# Fitting a helical minibinder to an ArsR/SmtB family regulator

A phenylalanine, set among leucines and isoleucines and bordered by charged side chains, marked the binding site on this target, a metalloregulator ArsR/SmtB family transcription factor from Bacillota. The binder was a 74-residue chain with two helices. All structures here were computed, and every effect on binding is a prediction drawn from them, not a measurement.

Target sequence: MDKIKILKALSDNTRLSILNLLNGEKLCVCEIEAILDNTQSNISRHLAKLKEADLILSTKYAQWVHYELNYELLQKHQFIKILLEEIKDDDYYRTQIEKIEKYKIEDSKCNDKVS

Starting binder: SKSHERNILKFLIRVFESMKRSLKKEIRSYENSKDQGGSGGDDEEIQKEIEELKEELEDAKDIKQELIKMLKDL

In silico complex, binder last:
Amino acid sequence: MDKIKILKALSDNTRLSILNLLNGEKLCVCEIEAILDNTQSNISRHLAKLKEADLILSTKYAQWVHYELNYELLQKHQFIKILLEEIKDDDYYRTQIEKIEKYKIEDSKCNDKVS
Amino acid sequence: SKSHERNILKFLIRVFESMKRSLKKEIRSYENSKDQGGSGGDDEEIQKEIEELKEELEDAKDIKQELIKMLKDL
């Protein structure tokens, strides 16, 4: 049952892109939307679906929400880790990782509010 | 086009097929250990492990079928 919910959450290109960006990073919604060149409302919708599937965790730091992978879930369900390692080498997802340095904002300077 | 999503589902189908093979091999290994005549207490623990692995095998089969269905609906 939990595995089916996870699989449905993983079966979207944008959600996999988000998970790939969060692999080893903590990012706020404004950073994710800038890297993926997508609207905040669309990114927020996908973040909600990932959080509902327990794939990501959110933490409030000052007035901003940061997201990270739920590594406890990845440890329990090895197929998630295997998938993320597979997409790492894919040109589409790899070029998104290269954008992190360009769009990453210092702590406390992410002025976009979570909607 | 949904080509990236198709490739993801195809990859996951292969992952769960590999998991099925690994689970079958592990079940067989435990069954062979039980046949070599352990103590009664060890037999009960081994049987519990076999049952848990069989449940995981059935889950992997069900998930593979769901992935095939998702691929067809894409």
């Amino acid at each position: 049952m939990d595995k089916i919910k996870i699989l449905k959450a993983l079966s979207d290109n944008t959600r996999l892109s988000i998970l790939n960006l969060l692999n080893g990073e903590k990012l706020c919604v404004c950073e994710i939307e800038a890297i993926l060149d997508n609207t905040q409302s669309n990114i927020s919708r996908h973040l909600a679906k990932l959080k509902e599937a327990d794939l990501i965790l959110s933490t409030k730091y000052a007035q901003w929400v940061h997201y990270e992978l739920n590594y406890e879930l990845l440890q329990k369900h090895q197929f998630i880790k295997i998938l993320l390692e597979e997409i790492k080498d894919d040109d589409y997802y790899r070029t998104q990782i290269e954008k992190i340095e360009k769009y990453k904002i210092e702590d406390s300077k992410c002025n976009d509010k979570v909607s | 086009s949904k080509s990236h999503e198709r490739n993801i589902l195809k990859f996951l189908i292969r992952v769960f097929e590999s998991m099925k093979r690994s689970l079958k091999k592990e079940i067989r290994s435990y069954e062979n250990s039980k046949d070599q005549g352990g103590s009664g207490g060890d037999d009960e623990e081994i049987q519990k492990e076999i049952e848990e692995l069989k449940e995981e095998l059935e889950d992997a089969k069900d998930i593979k079928q769901e992935l095939i269905k998702m691929l067809k609906d894409l």

Initially, the binder's first helix laid Ile8, Phe11, Leu12, Val15 and Phe16 against a patch formed by target Leu16, Phe79, Ile82 and Leu83. Its second helix covered target Lys3, Ile4, Leu7 and Lys8. Each trial mutated the baseline, the best binder so far, and was compared with it.

## Trial 1

Binding to the target under Glu5Lys + Glu66Asp was predicted to be impaired. Lysine might have relieved the repulsion between binder Glu5 and target Asp12, while aspartate shortened a side chain resting on target Ile4. No reliable complex emerged to show either effect, and the baseline stayed.

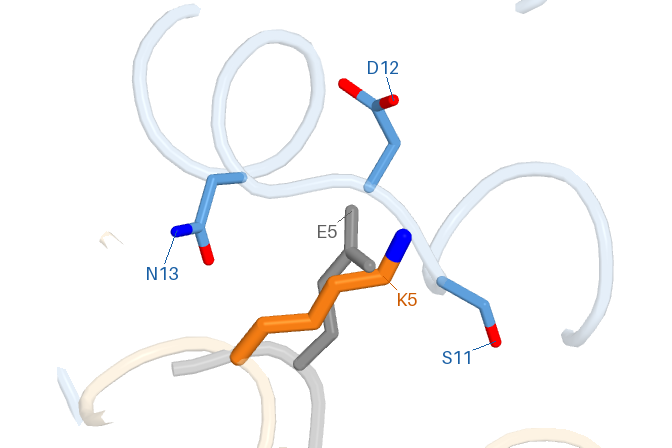
Glu5Lys near target Ser11, Asp12 and Asn13, with the old side chain gray, the new one orange and target residues blue. Dashes in these pictures mark polar contacts in a single prediction; the text counts only contacts that most of the models share.

## Trial 2

With Glu5Gln + Glu66Arg + Met70Phe, the modelled association seemed to deteriorate. Binder Met70 had lain against target Leu7 and Lys8, where a rigid ring may have fitted poorly. The new pose was too uncertain to single out a mutation, and all were dropped.

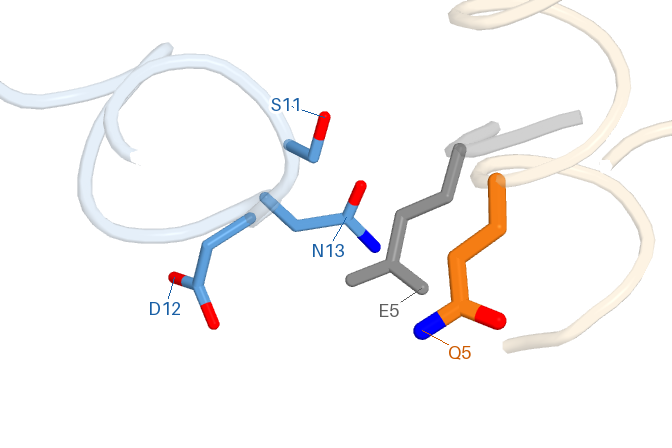
Glu5Gln beside target Ser11, Asp12 and Asn13.

## Trial 3

Following Glu5Gln + Lys20Gln, the target was expected to be bound about as well as by the baseline, which was retained. Gln5 removed the like charge near target Asp12 and hydrogen-bonded to the backbone of target Ser11, while position 20 made no lasting contact. That repulsion apparently cost little.

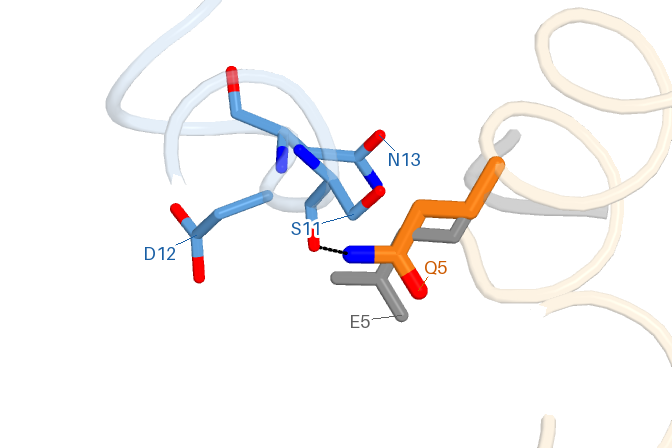
Glu5Gln with target Ser11, Asp12 and Asn13.

## Trial 4

Following His4Val + Ile63Met, the complex showed improved predicted binding. Binder position 4 traded target Tyr92 for Asn13. On the second helix, Met63 kept the contacts with target Lys3 and Leu7 and also reached Phe79, plausibly through its longer, flexible side chain. The pair entered the baseline together.

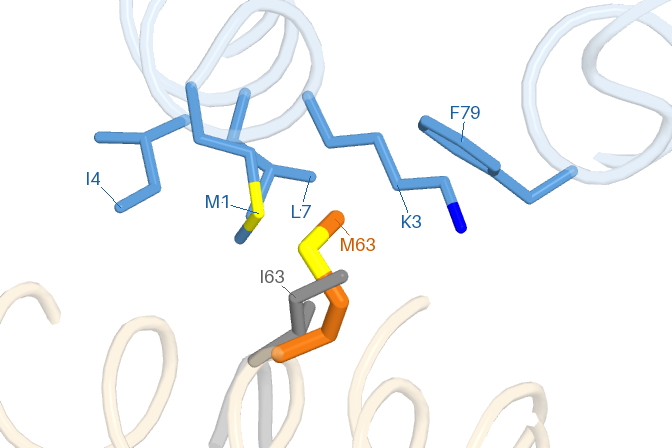
Ile63Met among target Lys3, Leu7 and Phe79.

## Trial 5

Binding under Asn7Lys + Phe11Tyr + Ser22Leu was computed to be impaired. Only Phe11 had steadily touched the target, at Ile82, Leu83 and Glu86. Without a dependable pose the cause remained open, and the baseline stood.

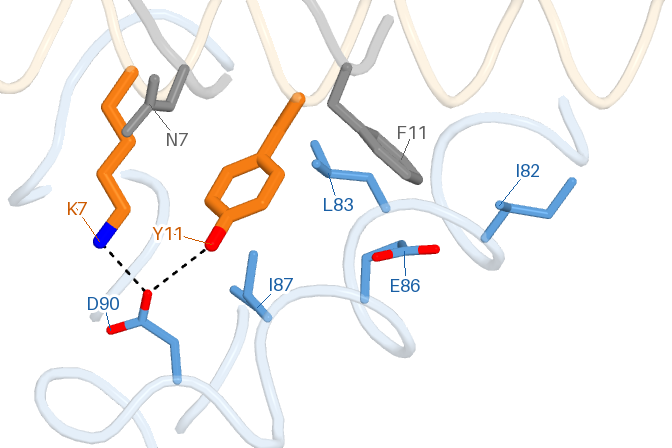
Phe11Tyr and Asn7Lys near target Ile82, Leu83 and Glu86.

## Trial 6

With Leu12Tyr + Met70Ile, the predicted association deteriorated sharply, and both were discarded. Binder Leu12 had rested on target Leu83, and Met70 on target Leu7 and Lys8. A bulky phenol may have crowded the hydrophobic patch, although no trustworthy pose was available to confirm it.

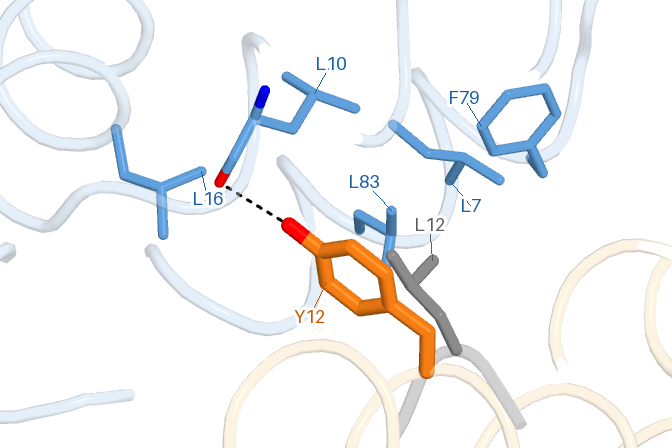
Leu12Tyr facing target Leu10, Phe79 and Leu83.

## Trial 7

Following Ser18Lys + Met19Ala, the target was predicted to be bound far better than by the baseline. Neither first-helix position had made steady contact before. Now Lys18 formed a salt bridge with target Glu86, and Ala19 met target Phe79.

The binder also shifted, moving its Ile8 from target Leu16 to Asp12 and Asn13. A complementary charge and a smaller side chain may together have let the helix settle. This became the baseline.

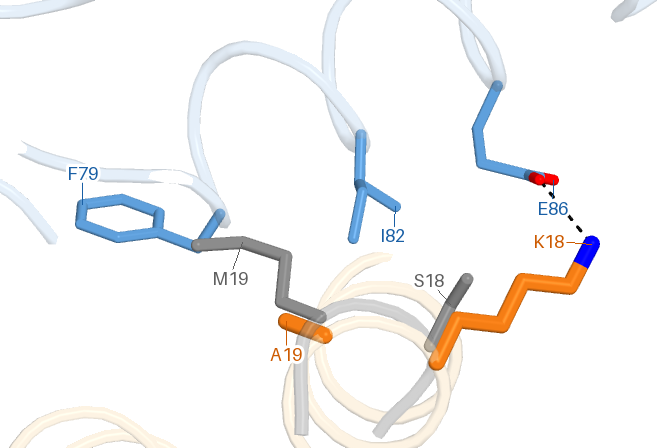
Met19Ala and Ser18Lys with target Phe79, Ile82 and Glu86, the old binder overlaid on the new pose.

## Trial 8

Following Asp59Glu + Met70Gln, the modelled complex showed impaired binding. Binder Glu59 gained a hydrogen bond to target His77 but lacked the salt bridge that aspartate had made with target Lys3, perhaps a poor exchange. Position 70, already only grazing the target, slipped off Leu7 and Lys8. Neither mutation was kept.

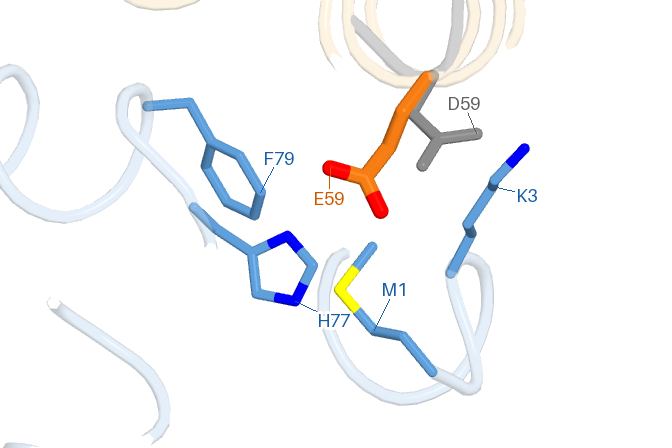
Asp59Glu between target Lys3 and His77.

## Trial 9

Binding under Glu66Gln + Leu67Val was predicted to be roughly preserved. Binder Gln66 still touched target Ile4 but left Leu7, which the smaller Val67 continued to cover. A negative charge at position 66 thus seemed dispensable. The baseline was unchanged.

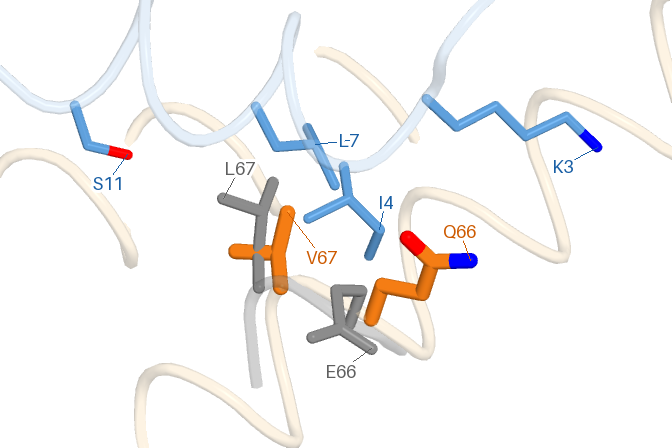
Glu66Gln and Leu67Val over target Ile4 and Leu7.

## Trial 10

With Ala19Gly + Glu66Asp, the computed association seemed to deteriorate severely, so the baseline remained. Binder Asp66 retained target Ile4 and Leu7, but Gly19 lost target Phe79 and only brushed Ile82. Both replacements favor helices less than the residues they displaced, which may have compounded the lost packing.

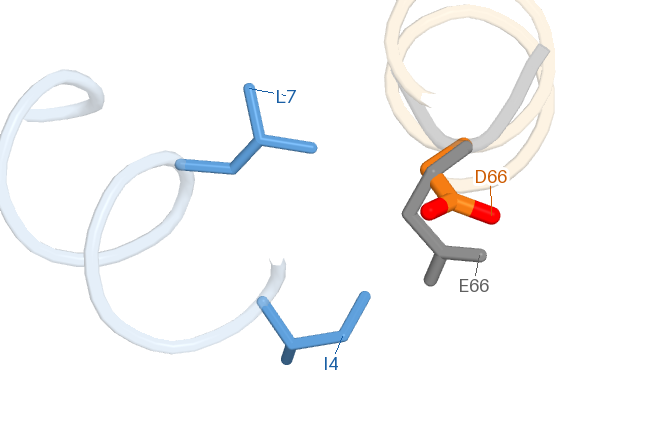
Glu66Asp against target Ile4 and Leu7.

## Trial 11

Following Leu12Ile + Phe16Leu + Glu26Gln, the target was expected to be bound better than by the baseline. Binder Ile12 kept target Leu10 and exchanged Ser11 for Phe79. Binder Leu16 gave up target Leu7 but stayed on Phe79, and Gln26 preserved a hydrogen bond to target Gln78. Aliphatic side chains may have fitted more snugly around the ring. All three were carried forward.

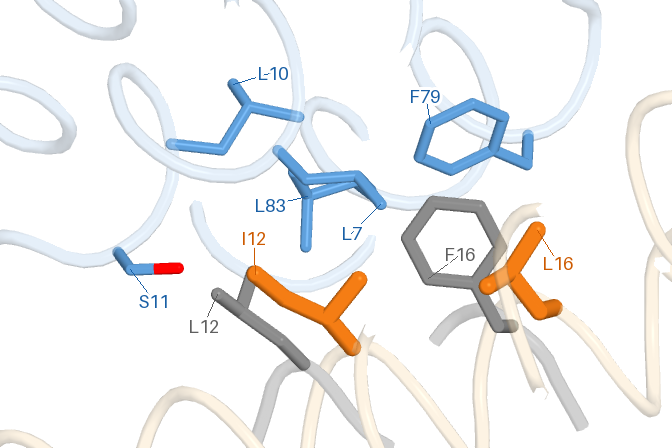
Leu12Ile and Phe16Leu around target Leu7, Leu10 and Phe79.

## Trial 12

Following Leu53Tyr + Glu56Ala + Glu66Pro, the complex showed impaired predicted binding and was set aside. Binder Glu56 had hydrogen-bonded to the backbone and side chain of target Gln78, which alanine could not do, a likely contributor. Tyr53 found no steady partner, and Pro66 traded target Ile4 and Leu7 for Lys3.

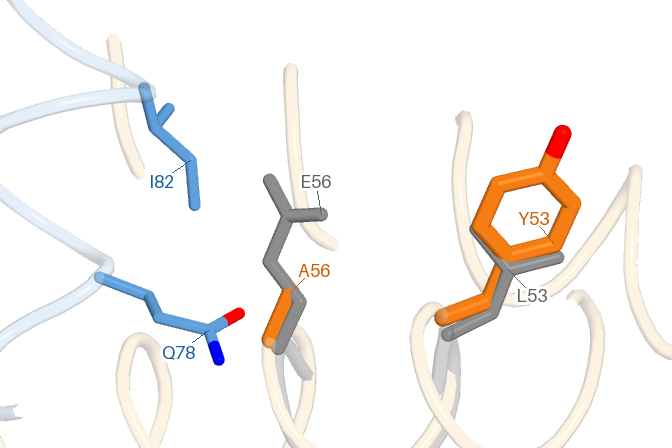
Glu56Ala and Leu53Tyr near target Gln78 and Ile82, the old binder overlaid on the new pose.

## Trial 13

Binding under Phe11Tyr + Val15Ala + Leu67Val was predicted to be improved, giving a new baseline. Binder Tyr11 stayed on target Leu83, moved from Glu86 to Ile87, and hydrogen-bonded to Asp90, a use for its added hydroxyl. Ala15 retained target Phe79, Ile82 and Leu83, and Val67 retained target Leu7. Tyrosine had also appeared in trial 5, so its value may have depended on the surrounding residues.

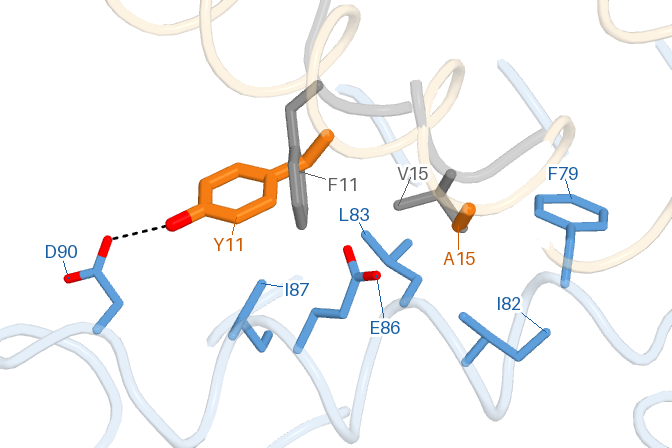
Val15Ala and Phe11Tyr along target Phe79, Leu83, Ile87 and Asp90.

## Trial 14

With Tyr11Glu + Asp59Gln + Glu66Lys, the modelled association deteriorated greatly. Binder Glu11 lost the ring's packing and hydrogen bond and put a negative charge beside target Glu86. Gln59 gave up the salt bridge to target Lys3, while Lys66 kept the earlier contacts. Poorer charge matching on both helices probably contributed, and the baseline stood.

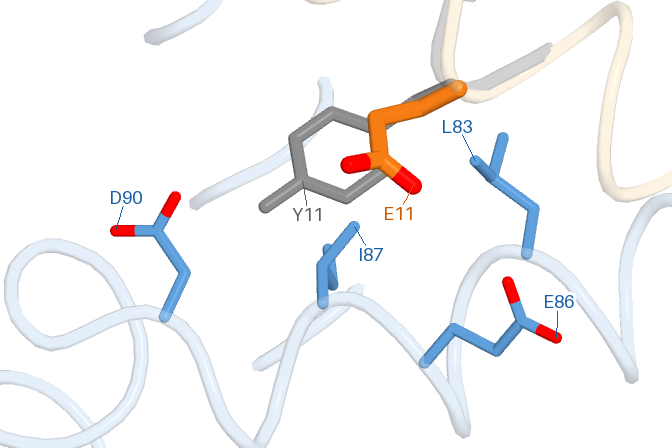
Tyr11Glu near target Leu83, Glu86 and Asp90.

## Trial 15

Following Leu16Arg + Lys18Arg + Glu56Asp, the target was predicted to be bound far worse than by the baseline, which stayed. The mutations put a charge where binder Leu16 had met target Phe79 and altered the partners of target Glu86 and Gln78. No convincing pose was found to separate these effects.

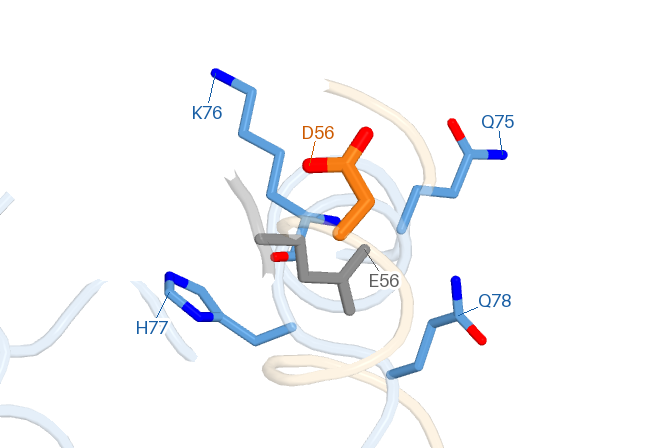
Glu56Asp near target Lys76 and Gln78, the variant overlaid on the baseline pose.

## Trial 16

Following Ala15Phe + Met63Gln, the complex showed greatly impaired computed binding, and both were rejected. Each binder position had touched target Phe79. A ring may have been too large where alanine sufficed, and an amide too polar to replace methionine beside target Leu7, but the pose was unreliable.

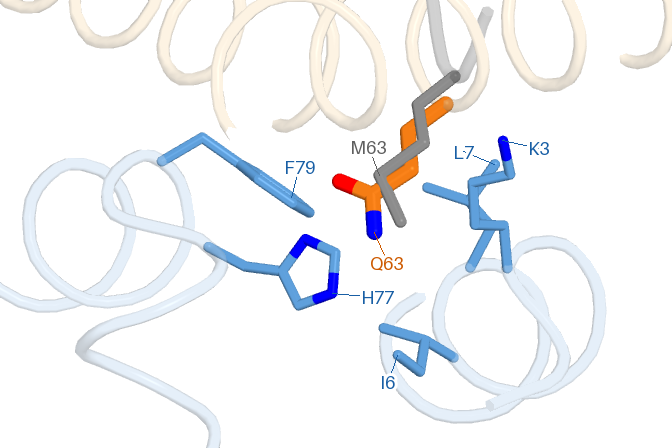
Met63Gln among target Lys3, Leu7, His77 and Phe79, the variant overlaid on the baseline pose.

## Trial 17

Binding under Ile12Leu + Leu16Glu + Lys18Leu was predicted to be severely impaired. Packing partners at these positions persisted, but binder Glu16 pressed a carboxylate against target Phe79, and Leu18 could not form a salt bridge with target Glu86. The hydrogen bonds to target Gln78 also vanished. Packing apparently could not make up for mismatched polarity, and the baseline remained.

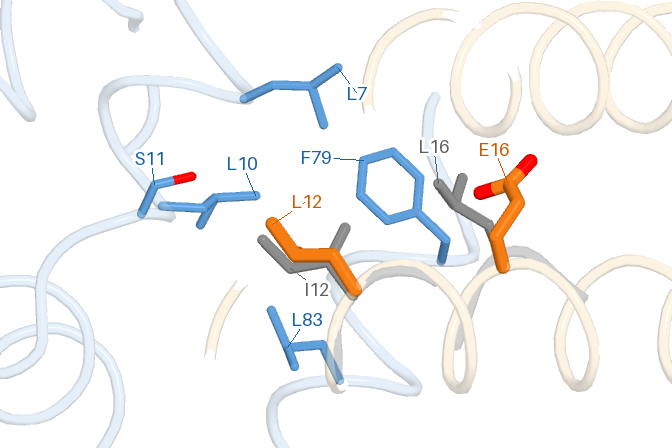
Ile12Leu and Leu16Glu beside target Leu10, Phe79 and Leu83.

## Trial 18

With Asp42Thr + Leu53His + Gln65Pro, the predicted association seemed to hold, and the baseline was retained. Binder loop position 42 and helix position 65 made no steady contact, and position 53 only skimmed target Gln78 before and after. Even a helical proline was tolerated, despite some lost contacts elsewhere.

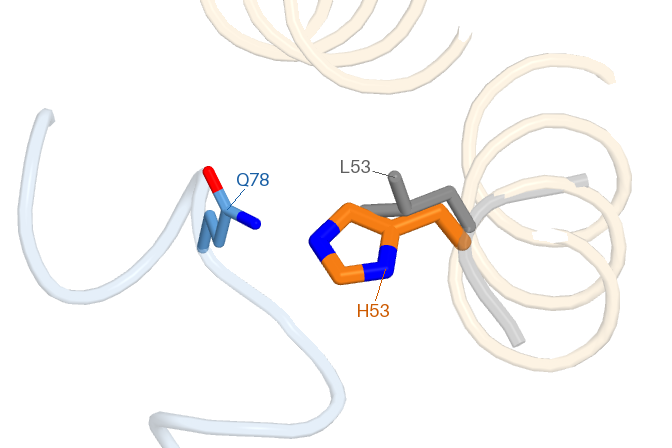
Leu53His next to target Gln78.

## What the target favored

The best design came from trial 13 and combined the mutations of trials 4, 7, 11 and 13. Its interface was modelled with confidence, and its predicted binding was far better than the starting binder's.

Final binder: SKSVERNILKYIIRALEKAKRSLKKQIRSYENSKDQGGSGGDDEEIQKEIEELKEELEDAKDMKQEVIKMLKDL

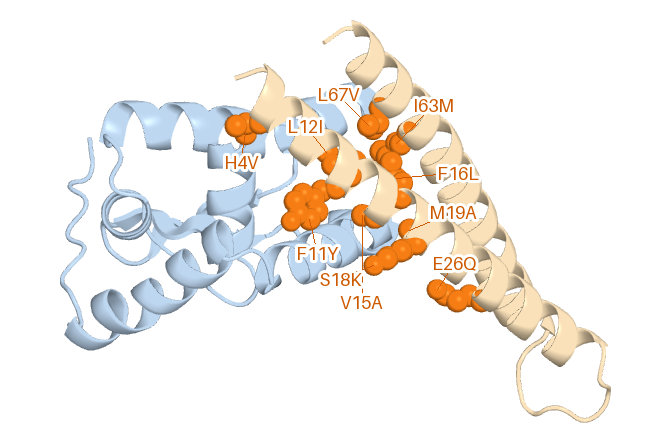
The final complex, with the target pale blue, the binder pale orange and side chains that differ from the start as orange spheres.

Because mutations came in groups, preferences at single positions remain inferences. The predictions favored a nonpolar core around target Phe79, with aliphatic residues at binder positions 12 and 16, small alanines at 15 and 19, and methionine at 63. Binder Val67 and Met70, with the long side chain of Glu66, covered target Leu7.

At the rim, the predictions favored matched polar partners: binder Tyr11 for target Asp90, Lys18 for target Glu86, Asp59 and Asp62 for target Lys3, and Gln26 and Glu56 for target Gln78. They disfavored designs with larger rings at binder positions 12 or 15, charge at 16, glycine at 19, an acid at 11, or a shortened side chain at 56.